Single-residue mutants of a nanobody designed against a bacterial GIY-YIG nuclease family protein

The target is a bacterial GIY-YIG nuclease family protein: MKRAWVYILKCSDGTYYTGSTTNIDLRIKEHQLGEGAEWTKKRLPIEVLFTQEMPDEDSAYLAEQKVKKWSGAKKEVLIASDWDLLQYLAKKLAFRMKK

The starting nanobody, numbered sequentially rather than by an antibody scheme, is: QVQLVESGGGLVQAGGSLRLSCAASGSISDINTMGWYRQAPGKQRELVAAINILDATKYADSVKGRFTISRDNAKNTVYLQMNSLKPGDTAVYYCNLKDYNSGVREEYWGQGTQVTVSS

Here is the predicted structure of the unmutated complex.
């Protein structure tokens, strides 16, 4: 059984990139190194704003297709809606954001 | 102005099954998370399961493999299929909706439905 994720990145120009993958750690590193998508390669650095594990590859892909068509404002609402995961990350992000 | 109505609770013997339903009515945004919490007497309310608009799910460790959450977005209804019930599952089960309207998170609770598992 393969694990799968949908994710949202914020690019250097403020645009959002939505994708899906079966290896989230590797895919994020690829984007950060400029070895990801042409869109993100030209807009480094990127910031990971949202990741969500999905039951399978098909559901991750369908989630990607749904989310990528949303406005940036609607993507921002989705990012905020994952508060339980963001609450864990917010403890680390709040520590970082004080700097 | 969202109202949540739970149904499907009751008394069941250990090993049995129940299916809870929660219908949400009112003005609900496109981005929301629905879920089930439970509270046994003398204990704090705890998350049982949640499902978001992308159909991603979360479960408490104590119910994984036994409970399944699902939703019908057209009806704004969430379901909890509870299998292999144990006396320790006895609690009031509350439906929860976290609605992200216009950048503001609003949280709604149902009145609760009693689930009692006899040995």
């Amino acid at each position: 059984m393969k694990r799968a994720w949908v994710y949202i990145l914020k690019c250097s120009d403020g645009t959002y990139y939505t994708g899906s993958t079966t290896n989230i750690d590797l895919r994020i590193k690829e984007h950060q190194l400029g070895e990801g998508a042409e869109w993100t390669k030209k807009r480094l650095p990127i910031e990971v704003l949202f990741t969500q594990e999905m039951p399978d590859e098909d559901s991750a892909y369908l989630a990607e297709q749904k989310v990528k068509k949303w406005s940036g404002a609607k993507k921002e609402v989705l990012i905020a809606s994952d508060w339980d995961l963001l609450q864990y990350l917010a403890k680390k992000l709040a520590f970082r954001m004080k700097k | 102005q969202v109202q949540l109505v739970e149904s499907g609770g009751g008394l069941v013997q250990a090993g049995g099954s129940l299916r809870l339903s929660c219908a949400a009515s009112g003005s609900i945004s496109d981005i929301n998370t629905m879920g089930w919490y439970r509270q046994a007497p003398g204990k704090q309310r705890e998350l049982v399961a949640a499902i978001n608009i992308l159909d991603a799910t979360k479960y408490a460790d104590s119910v994984k493999g036994r409970f399944t959450i699902s939703r019908d977005n057209a009806k704004n209804t969430v379901y909890l299929q509870m299998n292999s019930l144990k006396p320790g599952d006895t609690a009031v089960y509350y439906c929860n909706l976290k609605d992200y309207n216009s950048g503001v998170r609003e949280e709604y609770w149902g009145q609760g439905t009693q689930v009692t598992v006899s040995s």

All structures and binding effects described here are computed predictions, not experimental measurements.

The first mutant, R105H, is predicted to associate with the target about as readily as the starting design, which remains the running best. Neither arginine nor histidine at this CDR3 position keeps a stable contact with the target, so in this pose there appears to be little to gain or lose.

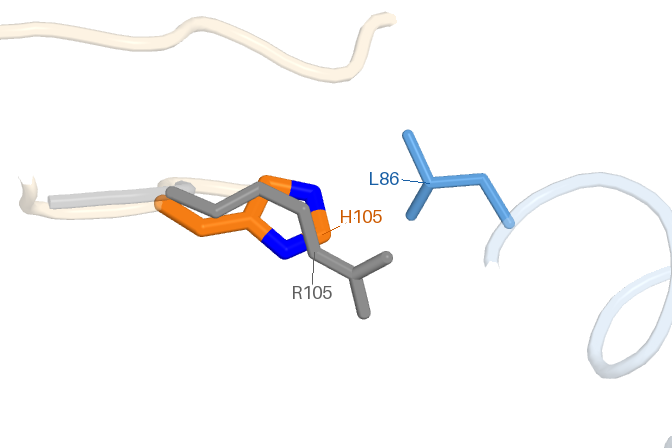
R105H near target Leu86, with the previous binder overlaid on the new pose, the old side chain gray, the new one orange and the target blue. Dashes in these pictures mark polar contacts in a single prediction; the discussion ignores those that don't recur across predictions.

With S102V in place, predicted binding rises, and the mutant becomes the running best. Ser102 in CDR3 has no lasting contact, whereas valine grazes target Val77. A nonpolar side chain may suit this hydrophobic helix residue better than a hydroxyl does, although the contact is slight.

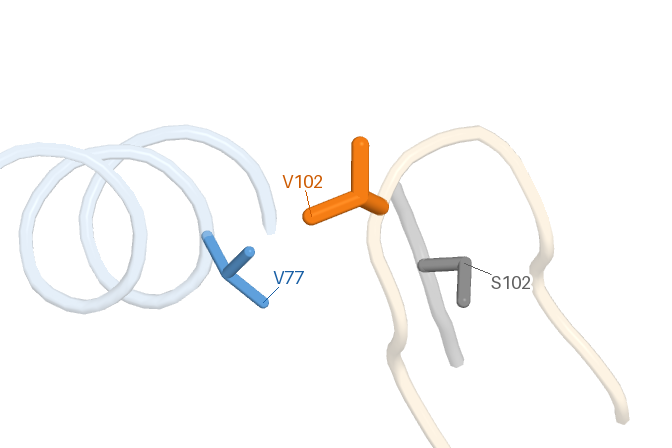
S102V beside target Val77.

In silico, the affinity of the I31N mutant declines relative to the running best. Ile31 in CDR1 rests against target Trp70, Lys74 and Val77, while the asparagine mutant cannot be placed reliably. A polar amide is probably a poor match for the aromatic and aliphatic surfaces there, and Ile31 is kept.

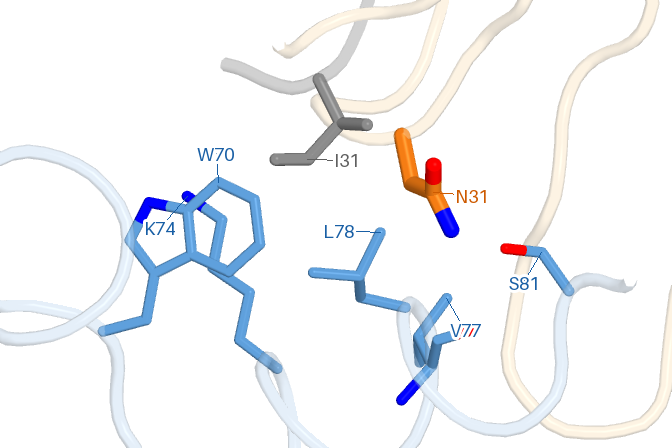
I31N with target Trp70, Lys74, Val77, Leu78 and Ser81.

Once A56V is in the sequence, affinity is expected to be lower, and the change is dropped. Ala56 in CDR2 lies against target Gln52 and Met54. No dependable pose emerges with valine, so crowding by its branched side chain is only a possible explanation.

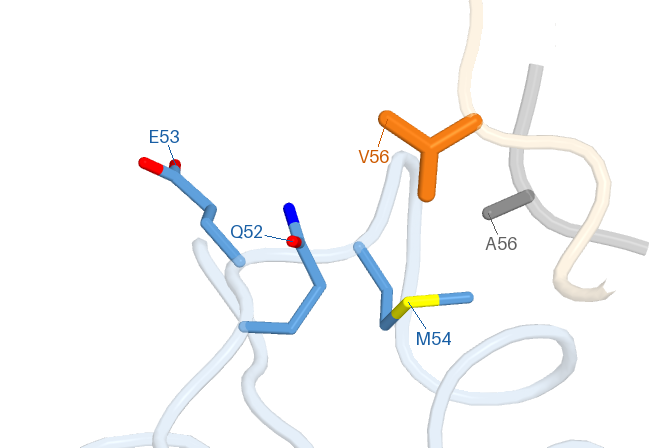
A56V with target Gln52, Glu53 and Met54.

The Y100K mutant is predicted to bind less tightly than the running best. Tyr100 in CDR3 leans on target Ser81, and with lysine the binding arrangement becomes uncertain. A flexible, charged chain may be unable to replace the ring's flat packing surface. Tyrosine stays.

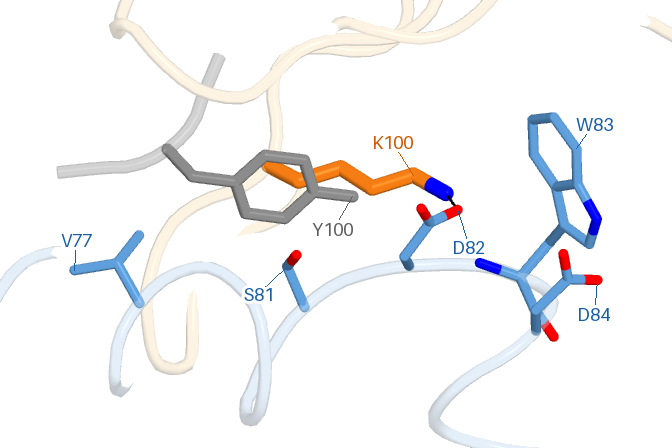
Y100K with target Val77, Ser81, Asp82, Trp83 and Asp84.

The K98L mutant is modelled as associating more readily than the running best, and takes its place. Lys98 in CDR3 has no persistent contact, while leucine brushes target Asp82 and Leu86. The nanobody also shifts, bringing its Tyr37 against target Ala90 and its Ala56 against target Trp83, while its Asn52 forms a hydrogen bond to target Gln52. The benefit may owe more to this reseating than to the leucine's own light contacts.

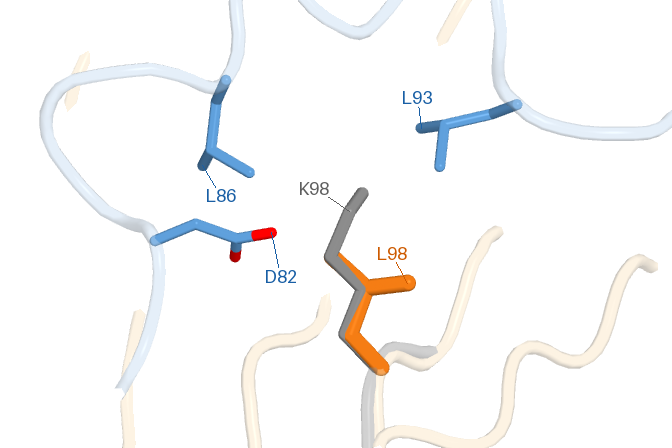
K98L with target Asp82, Leu86 and Leu93, the previous binder overlaid on the new pose.

With Y100F in place, computed binding falls, and the change is discarded. In the running best, Tyr100 now touches target Ser81 and Asp82 and hydrogen-bonds to the latter. Phenylalanine lacks the hydroxyl and retains only Ser81. The binder also loses the Arg105 salt bridge to target Asp82, the Asn52 hydrogen bond to target Gln52 and the Thr33 contact with target Trp83. New contacts from its Tyr37 and Arg105 to target Leu89 and Leu85, respectively, apparently do not compensate.

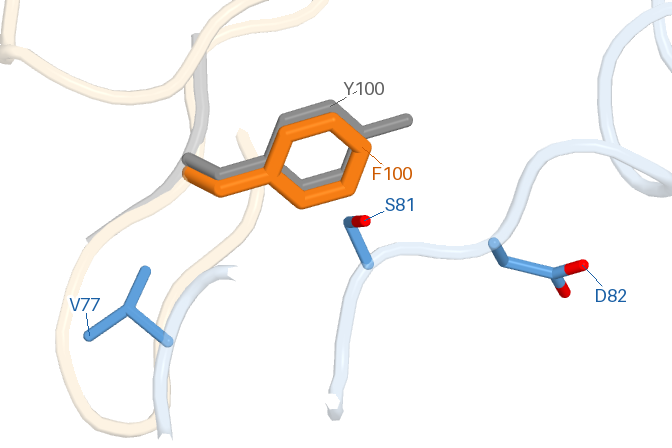
Y100F with target Val77, Ser81 and Asp82.

The computed affinity of the K58L mutant is on par with that of the running best, which stays unchanged. Lys58 in CDR2 lies against target Trp83 and Leu86. Leucine keeps both and adds target Gln87, while binder Tyr37 parts from target Ala90. The lysine probably contributes through its hydrocarbon stem, which leucine can mimic.

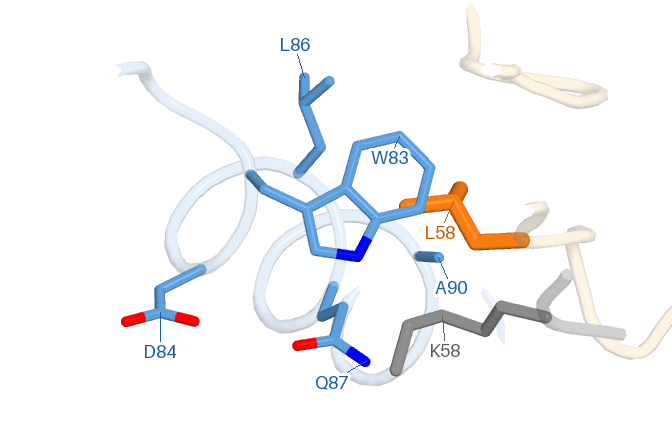
K58L with target Trp83, Asp84, Leu86, Gln87 and Ala90.

Once A56S is introduced, predicted affinity is far lower, so alanine is retained. Binder Ala56 now nestles among target Gln52, Met54 and Trp83, whereas the serine mutant yields no trustworthy pose. Serine is only a little larger, which suggests a cost for burying its hydroxyl beside methionine and tryptophan.

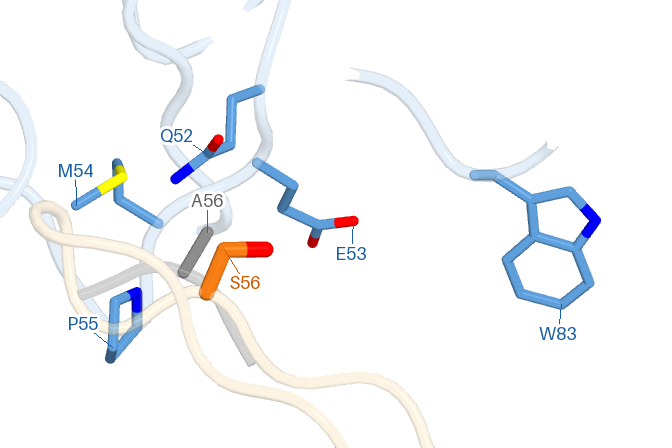
A56S with target Gln52, Glu53, Met54, Pro55 and Trp83.

The L54M mutant is expected to bind far less tightly than the running best and is set aside. Leu54 in CDR2 fills a hydrophobic pocket formed by target Phe50, Met54, Ala63, Val67, Trp70 and Leu78. Methionine gives up target Met54 and Trp70 and reaches Gln52 instead. Binder Ile53 picks up target Trp70, but binder Asn52 loses its hydrogen bond to target Gln52. Since both side chains are nonpolar, the pocket seems to select for leucine's branched shape.

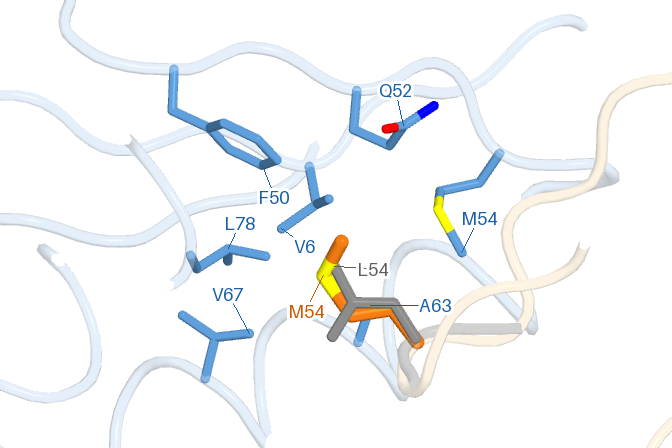
L54M with target Val6, Phe50, Gln52, Met54, Ala63, Val67 and Leu78.

A56V, now made in the design carrying Leu98, is predicted to associate far less readily than the running best and is again dropped. Of alanine's target partners Gln52, Met54 and Trp83, valine keeps only Gln52. The nanobody moves, separating its Thr33 and Ala50 from target Trp83 and its Tyr37 from target Ala90, although its Leu47 reaches target Leu89 and its Tyr100 hydrogen-bonds to target Asp84. The added bulk plausibly levers the binder away from the tryptophan.

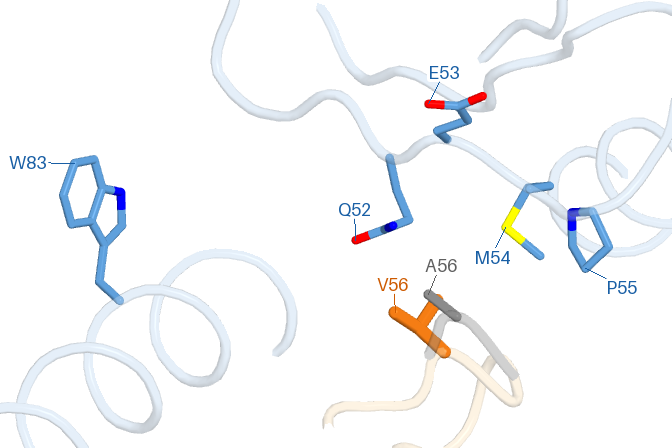
A56V with target Gln52, Glu53, Met54, Pro55 and Trp83.

With L98S in place, modelled binding falls sharply, and leucine stays. Binder Leu98 only skims target Asp82 and Leu86, yet the serine mutant has no well-defined pose. This suggests that the earlier gain requires nonpolar bulk and does not come simply from removing lysine's charge.

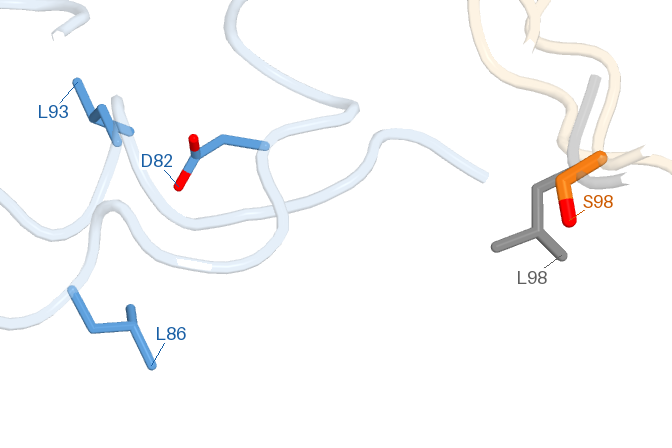
L98S with target Asp82, Leu86 and Leu93.

In silico, the affinity of the L98E mutant declines, leaving the running best as it is. Glutamate keeps only a faint contact with target Leu86. The pose changes, and target Asp82 loses both its hydrogen bond with binder Tyr100 and its salt bridge with binder Arg105. Repulsion between the new carboxylate and that aspartate is a plausible cause.

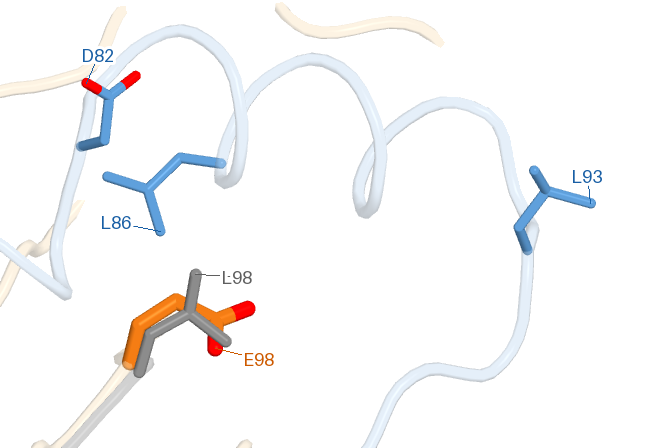
L98E with target Asp82, Leu86 and Leu93.

Once D55G is in the sequence, affinity is predicted to be higher, and this mutant becomes the running best. Aspartate and glycine at this CDR2 position both lightly touch target Met54 and Pro55, so the contacts do not explain the gain. Glycine may ease the turn between binder Leu54 and Ala56, or the loss of charge may help beside an acidic stretch of the target.

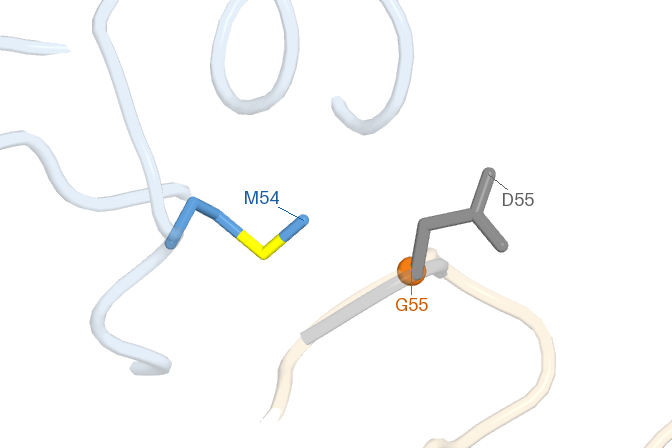
D55G beside target Met54.

Y100F, repeated in the design carrying Gly55, is expected to bind less tightly than the running best and is not kept. Phenylalanine again holds target Ser81 but not Asp82, and the salt bridge from binder Arg105 again disappears. Binder Leu47 also leaves target Leu86 and Gln87. The recurring losses suggest that the tyrosine hydroxyl organizes the polar contacts around target Asp82.

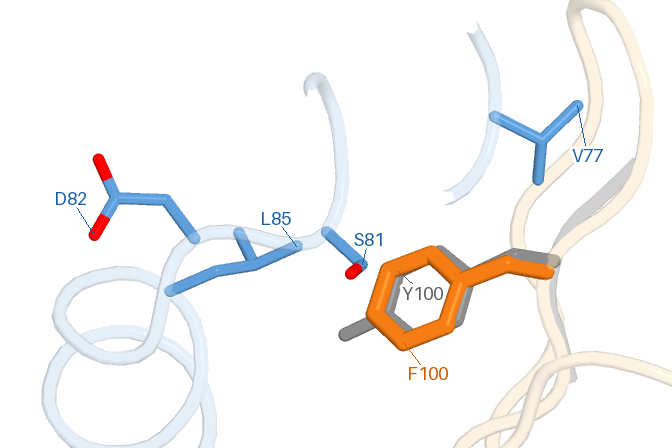
Y100F with target Val77, Ser81, Asp82 and Leu85.

The V104G mutant is computed to associate far less readily than the running best, so valine is retained. Neither residue at this CDR3 position maintains a target contact, but the nanobody repositions. Its Thr33, Tyr37 and Leu47 lose target Trp83, Ala90 and Leu86, respectively, while its Tyr100 and Arg105 engage target Asp84, the arginine through a salt bridge. Valine may support a loop shape that the more flexible glycine cannot hold.

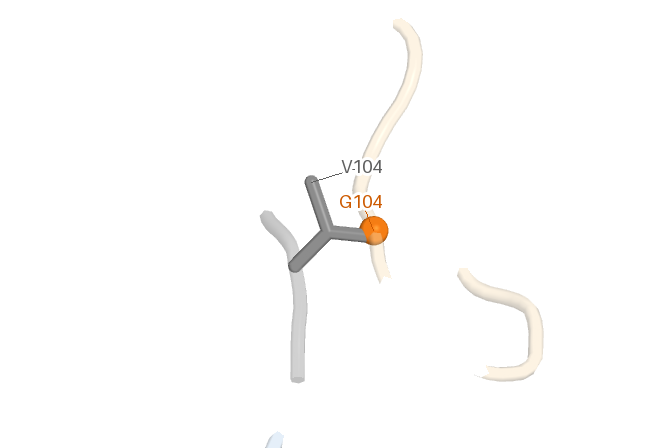
V104G, with no target residue close enough to be drawn.

The best design overall carries S102V, K98L and D55G and is predicted to bind far better than the start, with moderate confidence in its modelled interface: QVQLVESGGGLVQAGGSLRLSCAASGSISDINTMGWYRQAPGKQRELVAAINILGATKYADSVKGRFTISRDNAKNTVYLQMNSLKPGDTAVYYCNLLDYNVGVREEYWGQGTQVTVSS

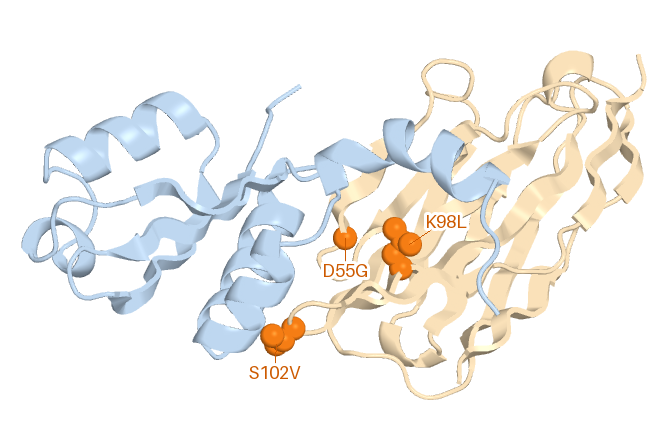
The final complex, with the target pale blue, the binder pale orange and the side chains that differ from the start as orange spheres.

The predictions favor a binder that covers the target's hydrophobic surfaces with closely fitting side chains. Branched, nonpolar Leu54 occupies the pocket around target Val67, Trp70 and Leu78, and binder Ile31 covers the adjoining patch. Small, nonpolar Ala56 joins binder Thr33, Ala50, Asn52 and Lys58 around target Trp83. Among polar contacts, the best supported is the hydrogen bond from binder Tyr100 to target Asp82, accompanied by the salt bridge from binder Arg105. The model also pairs binder Asp30 with target Lys74 and lays framework Tyr37, Arg45, Leu47 and Trp109 along the target from Leu86 to Met97, although no mutant tests these positions.

Where direct contact is light or absent, the predictions favor leucine at binder position 98, valine at 102 and 104, and glycine at 55. They disfavor polar replacements at 31, 56 and 98, extra bulk at 56, methionine at 54, glycine at 104 and loss of the tyrosine hydroxyl at 100.